# Binding a threonine-rich strand edge on a phage tail protein

This site on a phage tail protein poses a problem of polar chemistry. It offers a strand edge, exposed backbone groups and many threonines, each carrying a hydroxyl beside a methyl. A binder must compete with water for the polar groups while finding enough surface to pack against.

Target sequence: MVTTGFSMPYVAKYANTGTTVTYTSGMDLARGVSLSLEIDTADDNNFYANNVLAEVETAQFTSGSATVTVDGLSNEAATLIFGLPAPTSLEVGAPETTVQMQGYGEALNPPYVGFGCVRRTQMEGKVEYWPLILPKIKFGLPSDEMATQEDQIDWQTQELTATIQRDDTTAKNWKVISAEGLATEAEAYAAVKAFLGGAGA

Starting binder sequence: SELEEEFEEFLEEFERELRREYEKNRGEFESEEAFEEQLRELKEELREAFEEAVEKGEPVGISVIHEIGGRSFRYPFNR

Predicted complex (target, then binder):
């Protein structure tokens, strides 16, 4: 089974209130997506356990990062994932034409979000579509990672980095996927939206 | 409006279900006051999400996962 692509990236705000987890304000993140996950486990960090390697059991998720490369990120999607403040109006000319100016300053407050996409696989001519959910992630600030490289990135493509965490459900999931491949992209996308509270299109 | 009526019906049913599960599992909360505060805060959050979607003219999409008594319940509202 070989992964042949990713599609249909979706995000929703994440919140936890006592015994509940909520997904709200869901939207498509971008037109296209590429996904890479880097997961840290206890085995990667066992060298400092009480100054002596005692025993290695099963690997446990400790932390992770997702690199989400997107095509067609809108200001609305950026506002959601980076927690951008309301844009300010700039009057241009006389009389009044206005331009909405989006600040990236101290009011920037990235929320936790749920992220989902559709993974496409192929094996011996059989194509399947797998809903993939990262239930609780936080996107990093866009300027720090791209200060030197991303200034030259094509305006249709952006590389986003997010910290992966266990969700606040009893299961403490850091990733949720379907147990079986689905026949169509539309079915997999519908499962992503259903998980993240998405409204129909 | 019809959408507002549907949302208020969703909130009423959701609250009814949470209270039913609270009564079965009172020991999982510090007090009734703690439950009431959690419920109030949650309803306020859902109303804010609903109002924001309506103001923007966007579809409303909400999913709540509620865990209590070793069980998990999902409450969707999407229109």

The 79-residue binder pairs its first strand with target residues 19 to 23, flanked by its second helix and second strand. All structures and changes in binding described here are computed, and none has been measured. Each mutant is built on and compared with the template, the best design so far.

## The second strand

The first mutant changes binder proline 76 to arginine, where the proline has no steady target contact. It ranks better and becomes the template. Arg76 packs on target Ala194, so its long side chain probably reaches surface that proline cannot. Removing proline may also suit the strand.

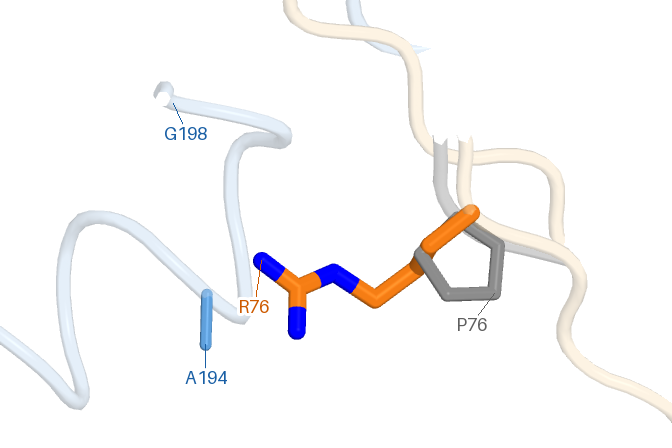
Proline 76 to arginine near target Ala194 and Gly198, with the old side chain gray, the new one orange and target residues blue. Dashes in these pictures mark polar contacts in a single prediction; the description keeps to bonds found in a majority of the models.

Binder Arg74 hydrogen-bonds to the backbone of target Phe195. With arginine 74 to glycine, predicted affinity is far lower, and the template stands. Gly74 makes no steady contact, although binder Ser63 now bonds to that backbone. Beyond losing the side chain's reach, the strand may be loosened by flexible glycine.

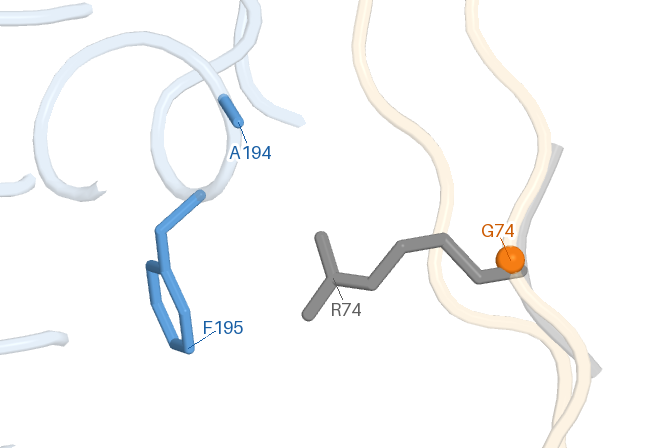
Arginine 74 to glycine, with target Ala194 and Phe195.

## The first strand and the loop before it

Next comes histidine 66 to asparagine, replacing a binder ring that hydrogen-bonds to target Thr19 and packs on Thr19 and Thr20. The mutant ranks worse and is dropped. Asn66 keeps the bond but packs only on Thr20, and binder Gln38 loses its bond to the Thr19 backbone. Asparagine may be too short to fit well here.

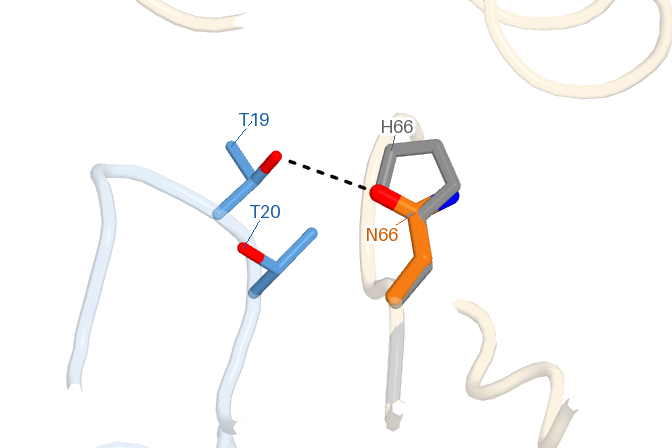
Histidine 66 to asparagine, with target Thr19 and Thr20.

Two binder replacements follow together: glycine 61 to glutamate and histidine 66 to glutamine. The glycine only grazes target residues 23 to 25, Gly197 and Ala199, while the histidine sits on Thr19 and Thr20. This pair ranks far worse and is discarded. No reliable bound arrangement emerges, so contacts cannot show which replacement is responsible.

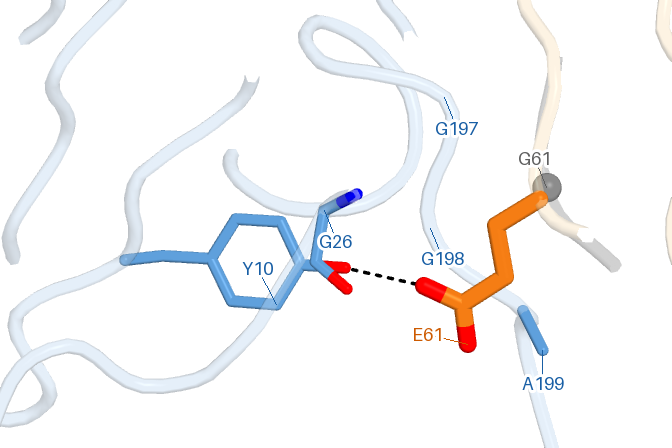
Glycine 61 to glutamate, with target Tyr10, Gly26 and Gly197 to Ala199.

Another mutant combines proline 59 to tyrosine with glutamate 67 to serine. Binder Pro59 rests on target Ala199. Binder Glu67 pairs with the target Thr19 backbone, packs on Thr169 and Thr170, and hydrogen-bonds to Thr170. The modelled interaction gets far weaker, so the template stays. Again the binder's placement is uncertain. Losing the carboxylate at Thr170 is a plausible cause, but it is not isolated.

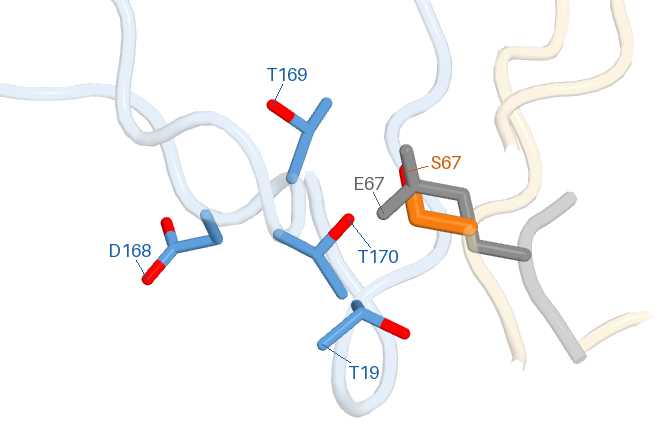
Glutamate 67 to serine, with target Thr19 and Asp168 to Thr170.

## The helix and strand around the threonines

In the binder's second helix, Gln38 packs on target Thr17 and Gly18 and hydrogen-bonds to Thr19, while Glu45 bonds to Thr22. Changing glutamine 38 to glutamate and glutamate 45 to isoleucine gives higher predicted affinity, and both are carried forward. Glu38 keeps its bonds and adds packing on Thr19, whereas Ile45 only brushes the target. Binder Glu41 and Leu42 now pack on target Thr17. The helix may sit more snugly, though neither replacement can be credited alone.

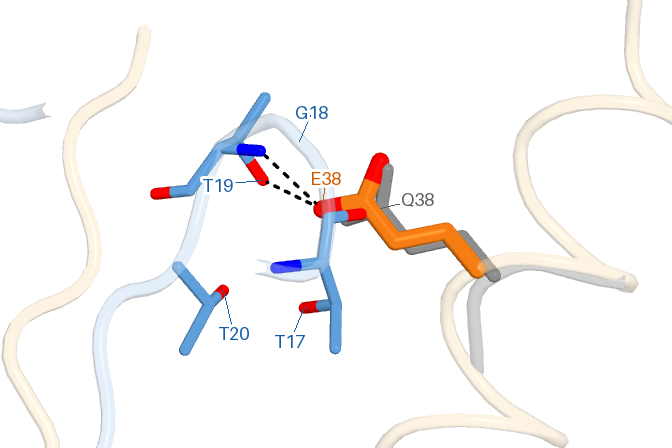
Glutamine 38 to glutamate, with target Thr17 to Thr20.

The next pair is leucine 42 to threonine and serine 63 to leucine. Binder Leu42 packs on target Thr17 and Thr20; binder Ser63 pairs with the target Tyr23 backbone and bonds to that of Phe195. The modelled interaction gets stronger, making this the template. Thr42 hydrogen-bonds to both threonines, and Leu63 keeps the pairing while packing on Tyr23 and Gly197. Binder Arg76 and Asn78 also gain bonds to the backbones of target Ala194 and Gly197. Matching hydroxyl to hydroxyl and hydrocarbon to aromatic ring could each contribute.

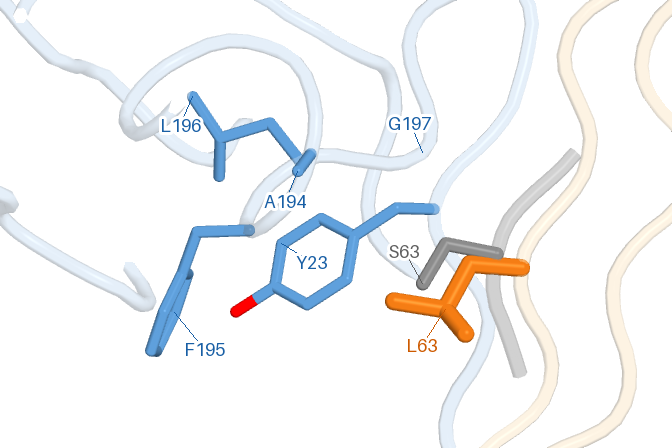
Serine 63 to leucine, with target Tyr23 and Ala194 to Gly197.

## The middle of the paired strand

Histidine 66 to glutamine now appears alone, with the binder's histidine still bonded to target Thr19 and packed on Thr19 and Thr20. The ranking is about the same, and histidine stays. Gln66 scarcely reaches either threonine, but binder Glu38 gains a bond to Thr20 as Thr42 loses one. The ring thus seems dispensable, which casts suspicion on Glu61 in the earlier pair, although the template has since changed.

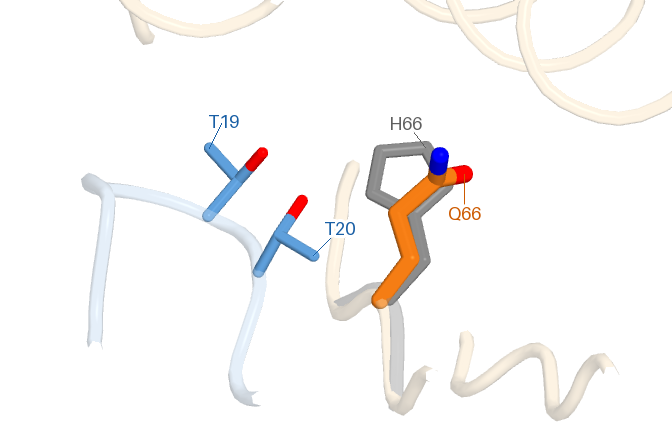
Histidine 66 to glutamine, with target Thr19 and Thr20.

Proline 59 to tyrosine returns, this time with isoleucine 65 to asparagine. Binder Pro59 now has no steady contact, while Ile65 pairs with the target Val21 backbone and packs on Thr169. Predicted affinity is lower, and neither is kept. Tyr59 packs on target Ala199; Asn65 retains the pairing but loses the packing. Asparagine's polarity and poor strand preference may be the cost, though the tyrosine could share the blame.

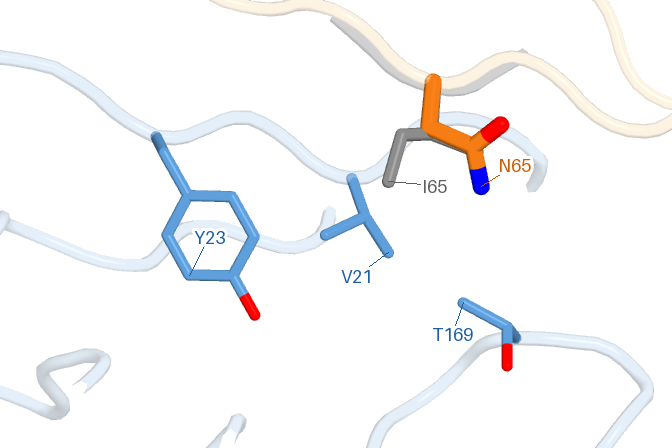
Isoleucine 65 to asparagine, with target Val21, Tyr23 and Thr169.

Isoleucine 65 to valine trims the same binder residue, still paired with target Val21 and packed on Thr169. Predicted affinity hardly moves, leaving the template in place. Val65 keeps the pairing and also loses the Thr169 contact. A nonpolar, strand-favoring side chain therefore seems to matter more than that particular contact.

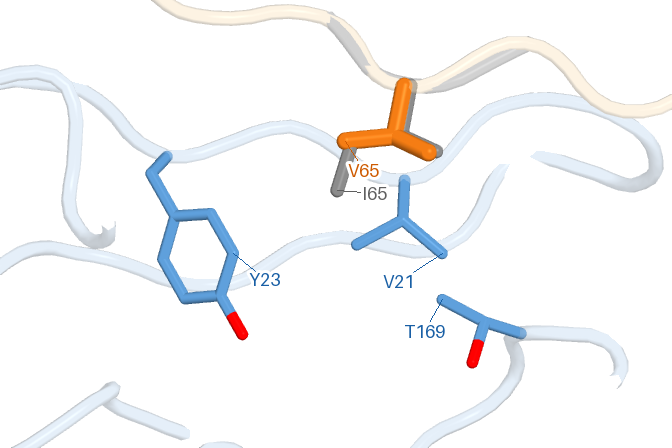
Isoleucine 65 to valine, with target Val21, Tyr23 and Thr169.

## Around the Thr19 loop and along the strand edge

Binder Phe29 packs on target Thr19, and binder Glu38 covers Thr17 to Thr19, hydrogen-bonding to the last. Phenylalanine 29 to histidine with glutamate 38 to serine ranks level with the template and is not adopted. His29 loses contact, but Ser38 bonds to Thr19 and the Thr17 backbone. Binder Glu30 and Phe35 also engage Thr19, perhaps offsetting bonds lost by His66 and Glu67.

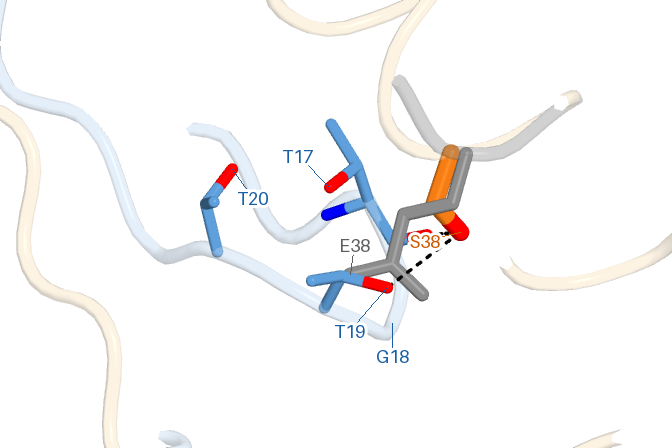
Glutamate 38 to serine, with target Thr17 to Thr20.

Leucine 63 to isoleucine comes with isoleucine 65 to glutamate. Both original binder residues pair with the target strand, Leu63 packing on Tyr23 and Gly197, and Ile65 on Thr169. The mutant ranks worse and is set aside. Ile63 reproduces leucine's contacts, while Glu65 keeps only the backbone pairing. This again suggests that position 65 dislikes polar side chains, without isolating the effect.

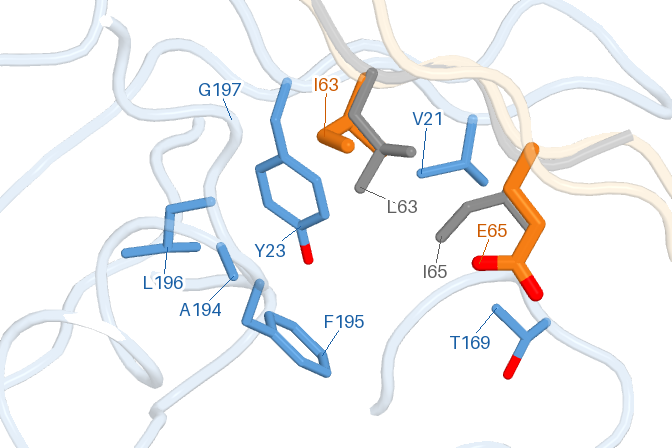
Leucine 63 to isoleucine and isoleucine 65 to glutamate, with target Val21, Tyr23, Thr169 and Ala194 to Gly197.

Glycine 61 to asparagine adds a side chain where the binder lightly touches target residues 23 to 25 and Gly197. The modelled interaction is essentially unchanged, so glycine remains. Asn61 bonds to the backbones of target Ser25 and Gly26 and packs on Gly198. However, binder Glu52 and Ile62 lose their bonds to Ser25 and Gly197, so gains and losses may cancel.

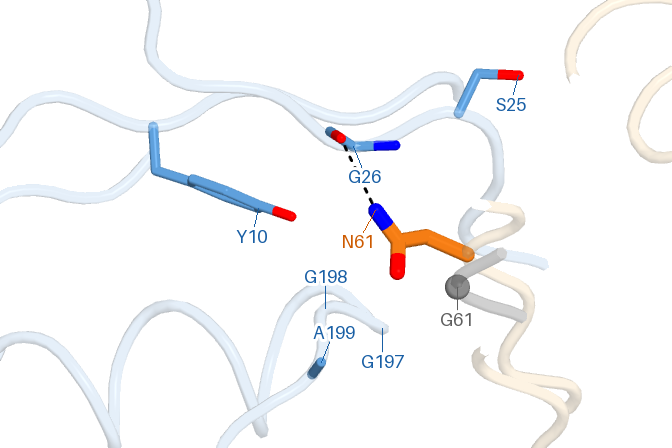
Glycine 61 to asparagine, with target Tyr10, Ser25, Gly26 and Gly197 to Ala199.

## Charged side chains

Binder Glu58 lies near the like-charged target Glu76, and binder Glu67 holds target Thr19, Thr169 and Thr170. Glutamate 58 to isoleucine with glutamate 67 to aspartate ranks about the same, and the template is retained. Ile58 has no steady contact. Asp67 loses packing on Thr170 but keeps the hydrogen bonds, suggesting that a shorter carboxylate can serve.

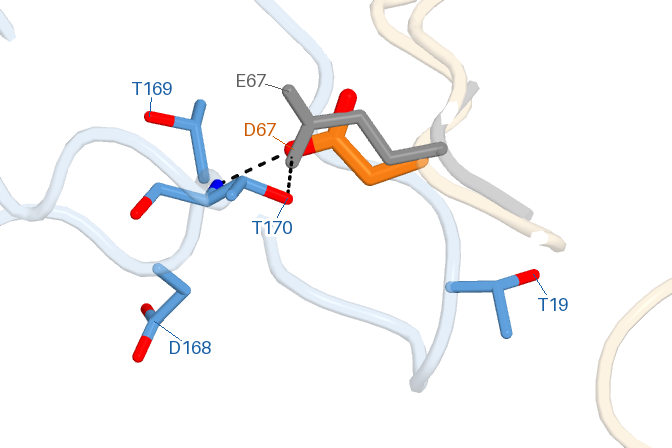
Glutamate 67 to aspartate, with target Thr19 and Asp168 to Thr170.

Lysine 56 to glutamate and glutamate 58 to lysine swap two binder charges beside target Glu76, which forms a salt bridge with Lys56 and lies close to Glu58. Predicted affinity stays much the same, and the swap is not kept. Lys58 takes over the bridge and Glu56 the repulsion, probably preserving the balance.

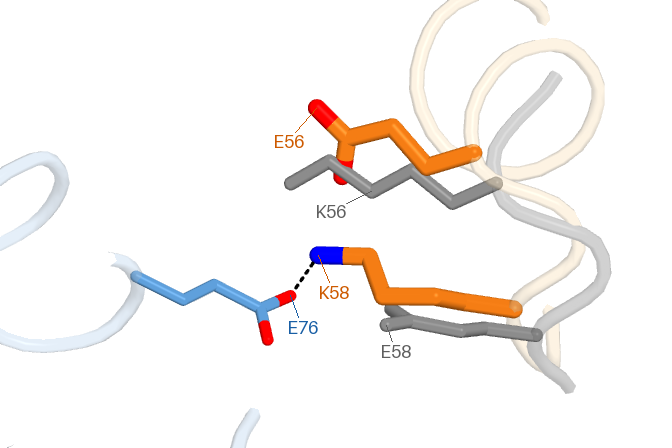
Lysine 56 to glutamate and glutamate 58 to lysine, with target Glu76.

## What the target wants

The best design carries Glu38, Thr42, Ile45, Leu63 and Arg76. It ranks far better than the start, with a confidently predicted interface.

Final binder sequence: SELEEEFEEFLEEFERELRREYEKNRGEFESEEAFEEELRETKEILREAFEEAVEKGEPVGILVIHEIGGRSFRYRFNR

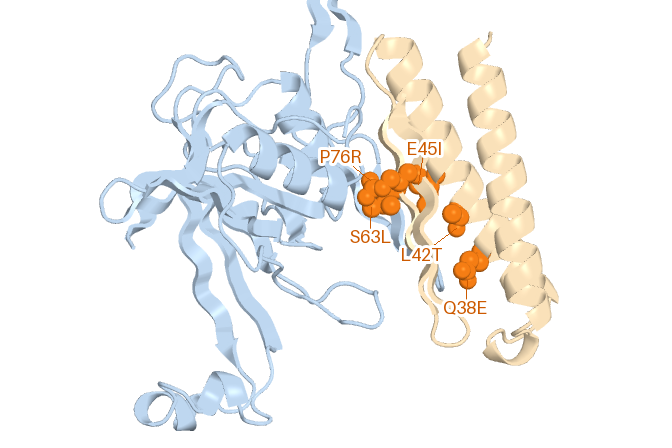
The final complex, with the target pale blue, the binder pale orange and side chains that differ from the start as orange spheres.

The predictions favor a binder strand whose positions 63, 65 and 67 pair with target Tyr23, Val21 and Thr19. They favor nonpolar side chains at 63 and 65, and a carboxylate at 67 facing target Thr170. On the binder's helix, hydrogen-bonding groups at 38 and 42 suit target Thr17 to Thr20. On its second strand, arginine is favored at 76, against target Ala194, and is worth keeping at 74, although Arg74 has no steady contact in the final model.

The predictions argue against glycine at binder position 74 and asparagine at 66, where histidine or glutamine serves. Glutamate at 61, serine at 67, tyrosine at 59 and polar residues at 65 are also suspect, though each appears only alongside another replacement.